# Mutating a minibinder against a Serratia type 1 fimbrial protein

The target was a type 1 fimbrial protein from Serratia.

Target sequence: MRRFIVLSIIFLSYTLTITEVEGKVFGEGRVHMSGDIIASACAIEAGSAFQSVNLGAIPIKNIEKEGYSSEVEFNIRLTNCELTPSYQRGFQGVRVTFDGVRSDDGMSIVTQGDAQGVGLVIKDALGKDVIPGVAQSEIGLSPGDMVLKYSLHLSKIRHQIKTGTFQANVRFMLEYL

Starting minibinder: SIDLDIDIKIYEKKVTFEVYEDDEYLATYEIPLKNYLSMSEEDREFLLEAAFQNVVGKKKGYGFISFNKKLQ

Here is the predicted structure of the unmutated complex.
Amino acid sequence: MRRFIVLSIIFLSYTLTITEVEGKVFGEGRVHMSGDIIASACAIEAGSAFQSVNLGAIPIKNIEKEGYSSEVEFNIRLTNCELTPSYQRGFQGVRVTFDGVRSDDGMSIVTQGDAQGVGLVIKDALGKDVIPGVAQSEIGLSPGDMVLKYSLHLSKIRHQIKTGTFQANVRFMLEYL
Amino acid sequence: SIDLDIDIKIYEKKVTFEVYEDDEYLATYEIPLKNYLSMSEEDREFLLEAAFQNVVGKKKGYGFISFNKKLQ
């Protein structure tokens, strides 16, 4: 017996139009979600909303010697900013909060993978450290499209640093004011 | 209110979140499979919520950034 009642329940959630894709699909699911539309000052460009940033290879020696790596830039692109939506109070600014798994001192985001002894530090456009979980200063909005500019580096957070691959996962939240 | 369907597909090297309203395509968000597999359940749930919230619009926007590096 290889056909289960579970297949029947899941089948009720699917449309008959499972899309054929170029790549092989190893799994899929569908989620139905409902909510209320509330005015937002801007849309986050899809590639900015879910970003994968390749930092390249960074020599361990620079971090051991200086305590930190060189800076790498990244951006969050906002589109269709509307400062005075019809029938609503206008927007003037945005606050960004970055967060993730915090280091012990709360000043960096912990990495995963083979590499150890480093934490990820984010800086705003003014070069100020972004504290994980703390809303940054308000940034003025521009109508149309705009770009929020940031940078990051790795800081030494342990006495010993191990080489290897790593991944740092960062959430962000924008609050329109 | 708005009703959205989010289709989550796992490929060889990526995971996609395709957002629809009544079969009308609205947006696609994607993340490398390696990153998706290594994150916590809470982070995976956050990705789904972020995909939804960015379409319905609120006084807040949400996003997720994965940084990959080789330390050598």
């Amino acid at each position: 017996m290889r056909r289960f009642i579970v297949l029947s329940i899941i089948f009720l959630s699917y449309t008959l139009t499972i899309t054929e894709v170029e790549g092989k699909v190893f799994g899929e699911g569908r989620v139905h979600m409902s909510g209320d539309i509330i005015a937002s000052a801007c849309a986050i460009e899809a590639g900015s909303a879910f970003q994968s940033v390749n930092l390249g290879a960074i020599p361990i020696k620079n971090i051991e010697k200086e305590g930190y790596s060189s800076e790498v830039e990244f951006n969050i692109r906002l589109t269709n900013c509307e400062l005075t939506p019809s029938y609503q109070r206008g927007f003037q600014g945005v606050r960004v909060t970055f967060d993730g798994v915090r280091s012990d001192d709360g000043m960096s985001i912990v990495t995963q993978g083979d590499a150890q002894g480093v934490g990820l530090v984010i800086k705003d456009a003014l070069g100020k450290d972004v504290i994980p979980g703390v809303a940054q200063s308000e940034i003025g909005l521009s109508p149309g499209d705009m770009v929020l500019k940031y940078s990051l580096h790795l800081s030494k957070i342990r006495h010993q640093i191990k080489t290897g691959t790593f991944q740092a996962n960062v959430r962000f939240m924008l609050e329109y004011l | 209110s708005i009703d959205l369907d989010i289709d989550i597909k796992i490929y060889e090297k990526k995971v996609t979140f395709e957002v629809y309203e009544d079969d009308e395509y609205l947006a696609t968000y994607e993340i490398p499979l390696k990153n998706y597999l290594s994150m916590s359940e809470e982070d995976r749930e956050f990705l789904l919520e972020a995909a939804f919230q960015n379409v319905v619009g609120k006084k807040k926007g949400y996003g997720f950034i994965s940084f990959n590096k080789k330390l050598q």

All structures and binding effects described here were computed, not measured.

## Trial 1: F46Y

F46Y appeared to have no effect on predicted binding. In the binder's second helix, either ring lay against target R171. The tyrosine added a hydrogen bond to the backbone of target F172, and binder E42 formed a salt bridge with R171, but the starting design remained the incumbent.

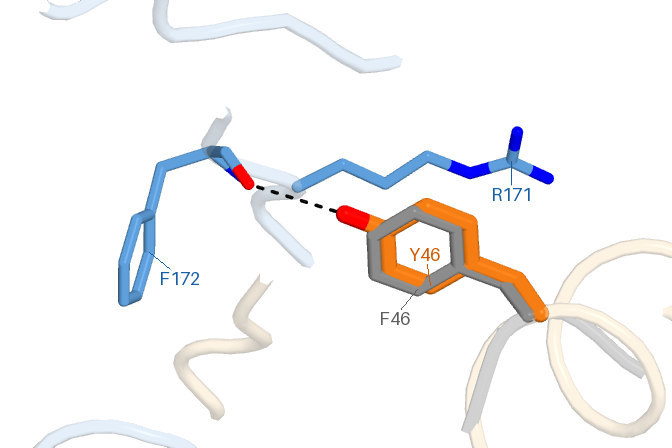
F46Y beside target R171 and F172, with the old side chain gray, the new one orange and target residues blue. Each close-up shows one of several predicted models, with close polar atoms joined by dashes; the description keeps to bonds found in a majority of the models.

## Trial 2: Q72I

The Q72I variant was predicted to bind about as well as the incumbent and was not kept. Both versions of the binder's last residue touched target A57 and made backbone hydrogen bonds with I58 and I60, interactions that apparently did not need the glutamine's amide.

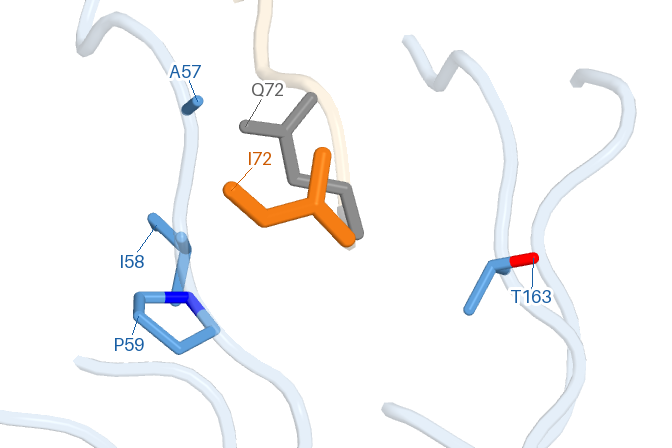
Q72I with target A57, I58, P59 and T163.

## Trial 3: I2V

With I2V applied, predicted binding was enhanced, and the variant became the incumbent. In the binder's first strand, the smaller valine retained isoleucine's backbone bond to target G35 and its packing against I37. Binder K59 newly touched target F91, but the local contacts did not explain the gain.

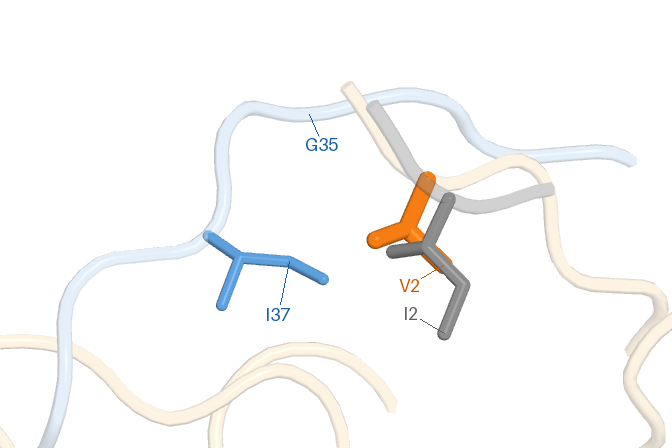
I2V next to target G35 and I37.

## Trial 4: I65V

With I65V, the binder gripped the target worse in the model, so isoleucine stayed. This position in the binder's fourth strand had reached target Q51, F74 and F172. Valine, one carbon shorter, no longer reached F74, which probably left a hydrophobic space underfilled.

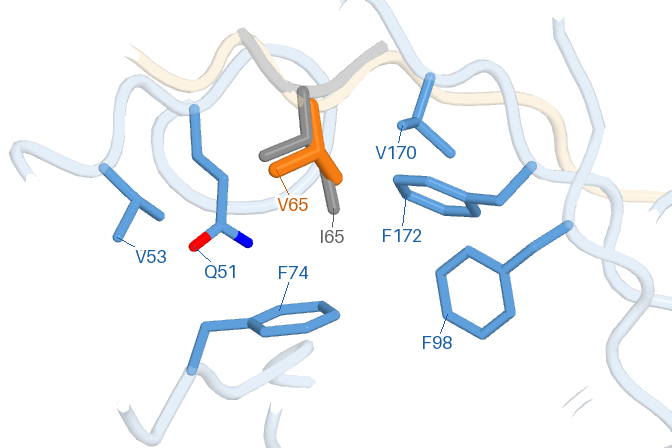
I65V among target Q51, V53, F74, F98, V170 and F172.

## Trial 5: Y29I

Y29I appeared to impair predicted binding severely and was discarded. From the binder's third strand, tyrosine had covered target A46, A49 and F50, whereas isoleucine met only F50. Binder F17 also lost contact with F50. A compact, branched side chain seemed a poor substitute for the broad ring.

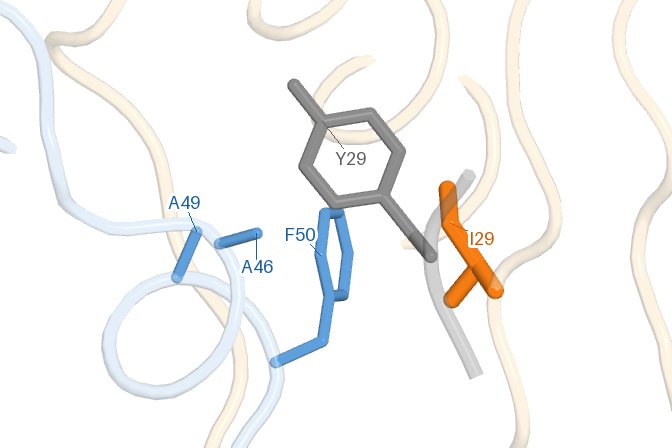
Y29I with target A46, A49 and F50.

## Trial 6: Y29M

The Y29M variant was expected to bind far less avidly than the incumbent and was also dropped. Methionine, though longer and more flexible than isoleucine, likewise touched target F50 and missed A46 and A49. Hydrophobic character alone was apparently insufficient here.

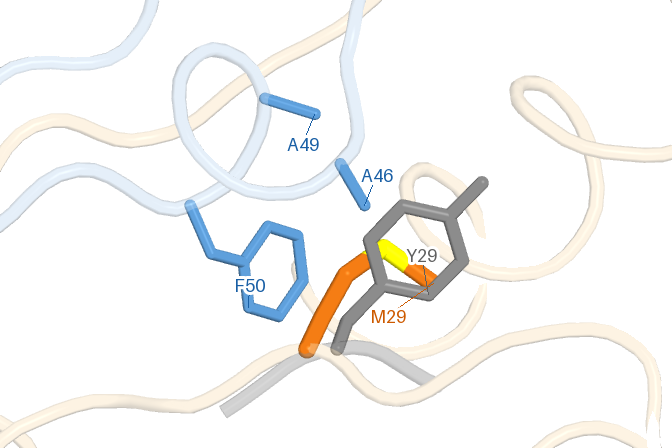
Y29M with target A46, A49 and F50.

## Trial 7: L4K and E12Y

With L4K and E12Y applied, computed binding was reduced, and neither was kept. Lysine preserved the first strand's backbone bond to target M33 but placed a charge near that nonpolar residue. In the following loop, glutamate had rested on target F26, while tyrosine only grazed K24 and F26. Either mutation could have been responsible.

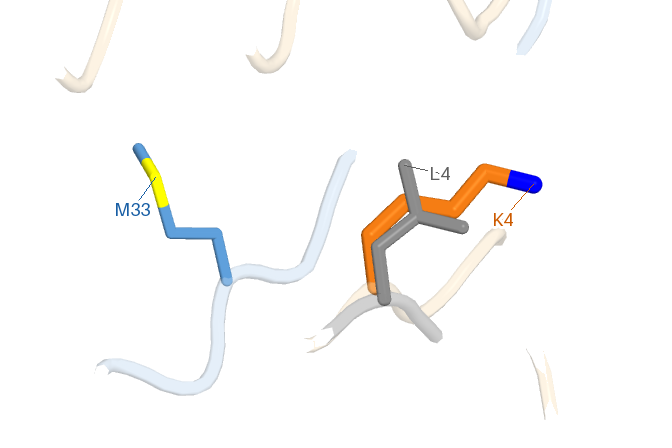
L4K beside target M33.

## Trial 8: E12H

With E12H, the modelled grip on the target was about the same, and the incumbent stood. Histidine lay against target F26 as glutamate had, suggesting that this loop position did not require a negative charge.

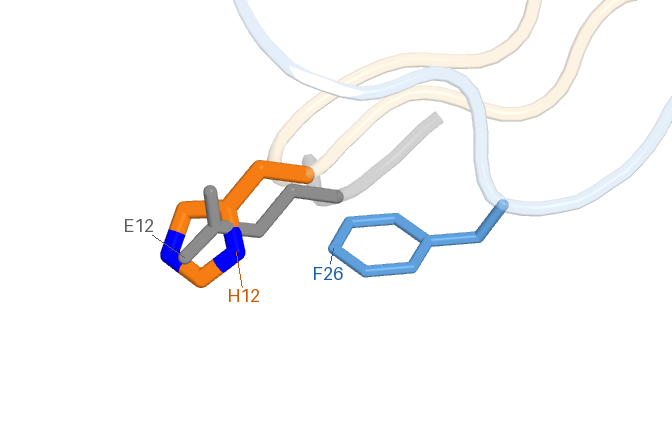
E12H beside target F26.

## Trial 9: Y29F

Y29F appeared to impair predicted binding, though less than Y29I or Y29M, and tyrosine was retained. Phenylalanine still covered target A46, A49 and F50, consistent with the ring supplying much of this position's value. The missing hydroxyl had no identified target partner, so the local contacts left the penalty unexplained. Elsewhere, binder L48 lost its packing against target M33.

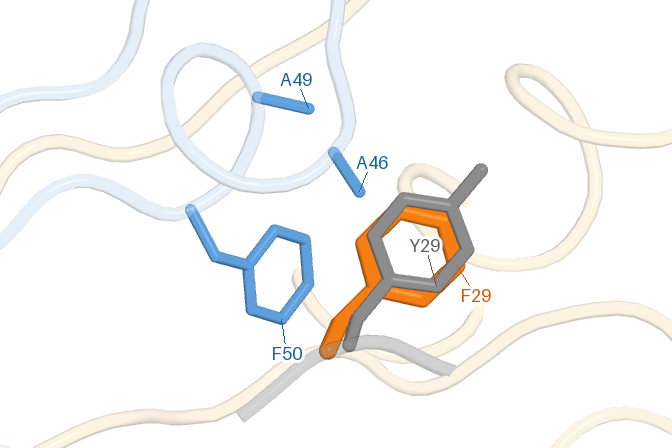
Y29F with target A46, A49 and F50.

## Trial 10: G61L and G63A

The variant carrying G61L and G63A was predicted to bind less avidly than the incumbent and was set aside. Both mutations added bulk to the fourth strand. Alanine kept the backbone bond to target F172 and gained packing against A49 and F172. Leucine reached target I44 but lost glycine's backbone bond to L174. Crowding may have disturbed the strand pairing, although neither mutation was tested alone.

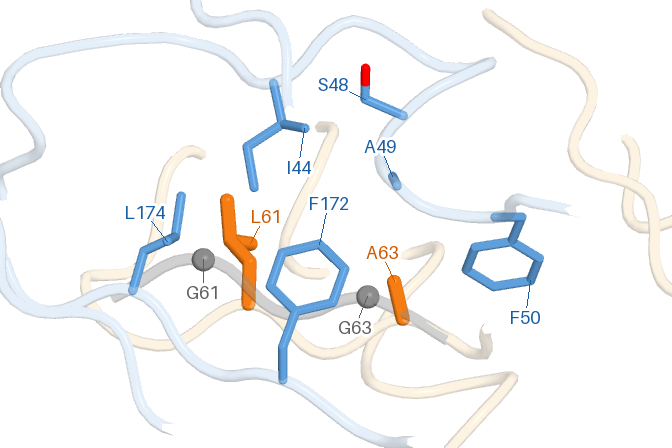
G61L and G63A among target I44, S48, A49, F50, F172 and L174.

## Trial 11: K69F

With K69F applied, predicted binding was greatly enhanced, giving a new incumbent. The fourth-strand lysine had lain along target L55, G56, A57, I58 and F166, hydrogen-bonding to the backbone of G56. Phenylalanine gave up G56 and A57, kept the others, and reached target L120, L152 and L154. An uncharged ring probably filled this leucine-rich pocket as lysine could not. Binder N68 also gained a hydrogen bond to target N54, and binder K70 a backbone bond to G56.

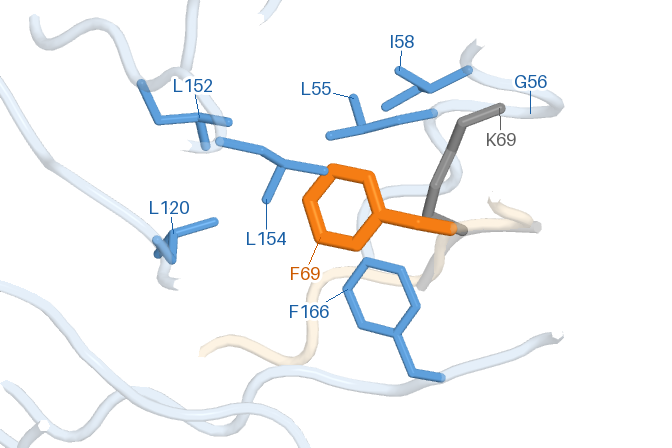
K69F among target L55, G56, I58, L120, L152, L154 and F166.

## Trial 12: F67L

With F67L, the binder gripped the target worse in the prediction, so phenylalanine stayed. Its ring, also on the fourth strand, had contacted target V53, F74, L120, L152 and V170. Leucine picked up A168 but lost F74 and V170. As with I65V, a smaller side chain seemed to fall short of the space around target F74.

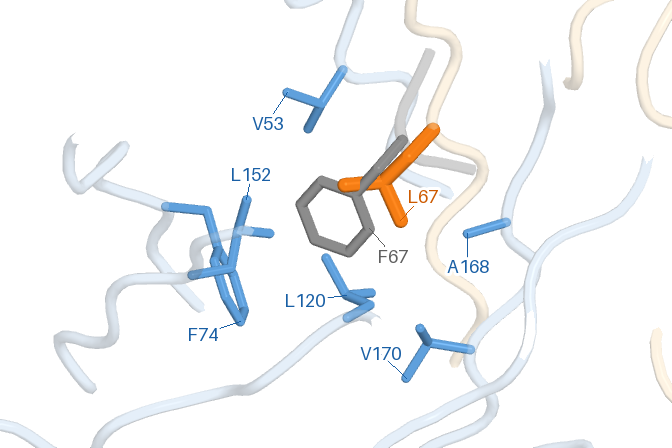
F67L among target V53, F74, L120, L152, A168 and V170.

## Trial 13: S66K and F69L

Together, S66K and F69L appeared to impair predicted binding severely, and both were discarded. Lysine kept serine's backbone bonds to target Q51 and V53 but exchanged a hydrogen bond to N169 for one to Q167. Leucine lost the ring's contacts with target L120 and L152. Poorer filling of the pocket was a plausible cause, but it could not be separated from the effect of S66K.

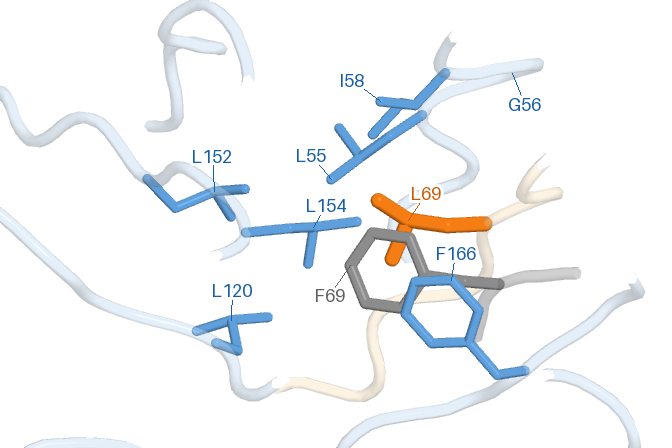
F69L among target L55, G56, I58, L120, L152, L154 and F166.

## Trial 14: N68S

The N68S variant was expected to bind far less avidly than the incumbent and was not adopted. Between the fourth strand's F67 and F69, asparagine had hydrogen-bonded to target S52 and N54 and packed against N54. Serine retained only the backbone bonds to V53 and L55. It was probably too short to replace the amide, which can both donate and accept hydrogen bonds.

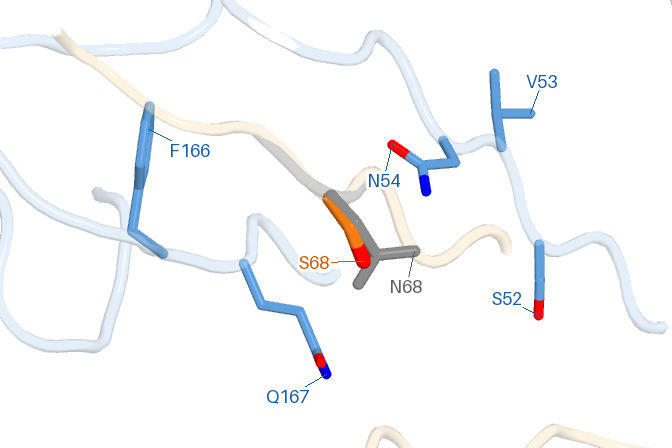
N68S with target S52, V53, N54, F166 and Q167.

## Trial 15: F52Y

With F52Y applied, computed binding was maintained, leaving the incumbent in place. In the second helix, tyrosine still rested on target M33 and S34, lost packing against G35, and hydrogen-bonded to the backbone of S34 and G35. As with F46Y, the new bonds may only have repaid the cost of taking a hydroxyl out of water.

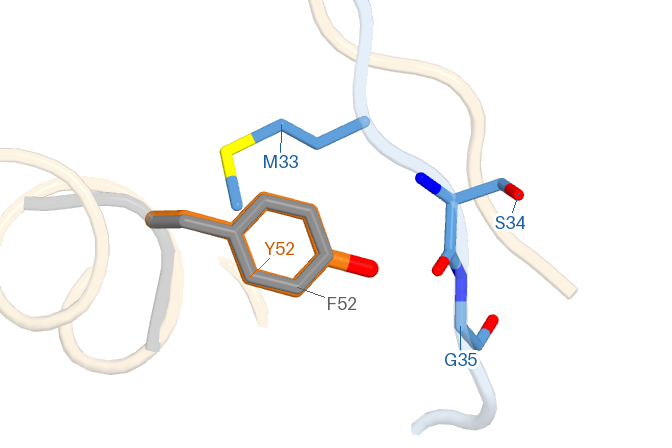
F52Y beside target M33, S34 and G35.

## Trial 16: S38A and K58S

With S38A and K58S, the binder gripped the target better in the model and became the incumbent. In the first helix, alanine gave up serine's hydrogen bond to target Q167 and merely brushed Q112 and Q167. In the loop before the fourth strand, serine kept lysine's backbone bonds to target I38 and S40. These contacts did not account for the improvement, and neither mutation could be credited alone.

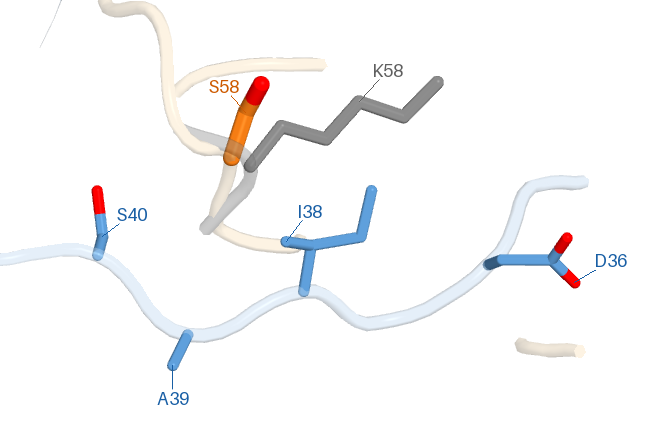
K58S with target D36, I38, A39 and S40.

## Trial 17: L4I and K60I

L4I and K60I together appeared to have no effect on predicted binding and were not carried forward. Binder position 4 kept its backbone bond to target M33, and position 60, in the fourth strand, still touched target M173. Isoleucine is generally comfortable in strands, but it found no new partner at either site.

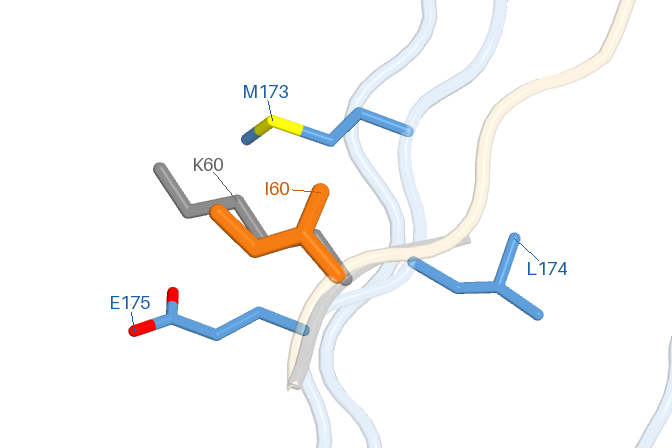
K60I beside target M173, L174 and E175.

## Trial 18: K9Q

The K9Q variant was predicted to bind about as well as the incumbent, which was retained. The first-strand lysine had lain against target V25 and E28, while glutamine only skimmed G27 and E28. Neither that packing nor the positive charge seemed to contribute much.

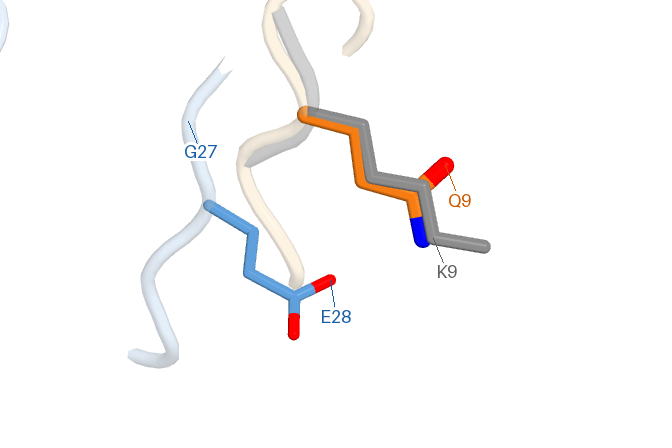
K9Q near target G27 and E28, with the old binder laid onto the new pose.

## The final design

The best design carried I2V, S38A, K58S and K69F. It was predicted to bind far better than the starting minibinder, with a confidently modelled interface.

Final sequence: SVDLDIDIKIYEKKVTFEVYEDDEYLATYEIPLKNYLAMSEEDREFLLEAAFQNVVGSKKGYGFISFNFKLQ

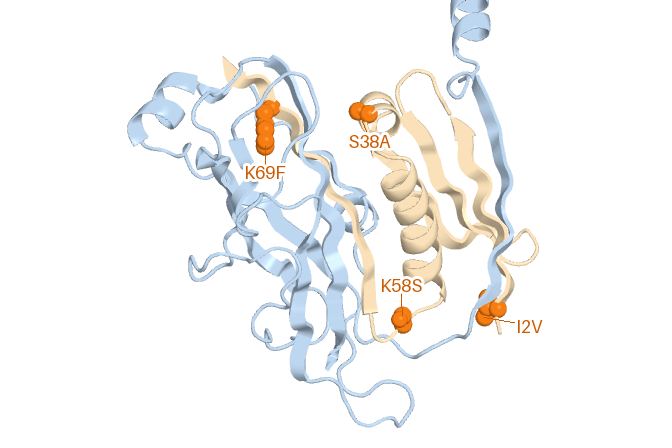
The final complex, with the target pale blue, the binder pale orange and side chains that differ from the start as orange spheres.

## What the target wants from a binder

The predictions favored a binder whose first strand paired with target F26 to G35, and whose fourth strand ran between target segments A49 to I60 and G164 to L174. The fourth strand needed large hydrophobic side chains in alternating positions: isoleucine at 65 and phenylalanine at 67, both reaching target F74, and phenylalanine at 69, in the leucine-rich pocket. Between the rings, asparagine at 68 was preferred for its hydrogen bonds to target S52 and N54. Outside this strand, tyrosine at binder position 29 best suited the patch formed by target A46, A49 and F50.

The models also favored valine at binder position 2 and the combination of A38 and S58, for unclear reasons. Positions 9, 12, 46, 52 and 72 tolerated the single substitutions tried, and extra hydrogen bonds from 46 or 52 brought no benefit.

The predictions argued against shrinking binder residues 65, 67 or 68, leaving lysine at 69, or replacing Y29, especially with a nonaromatic residue. They also disfavored enlarging G61 and G63 together, and the pairs L4K with E12Y and S66K with F69L.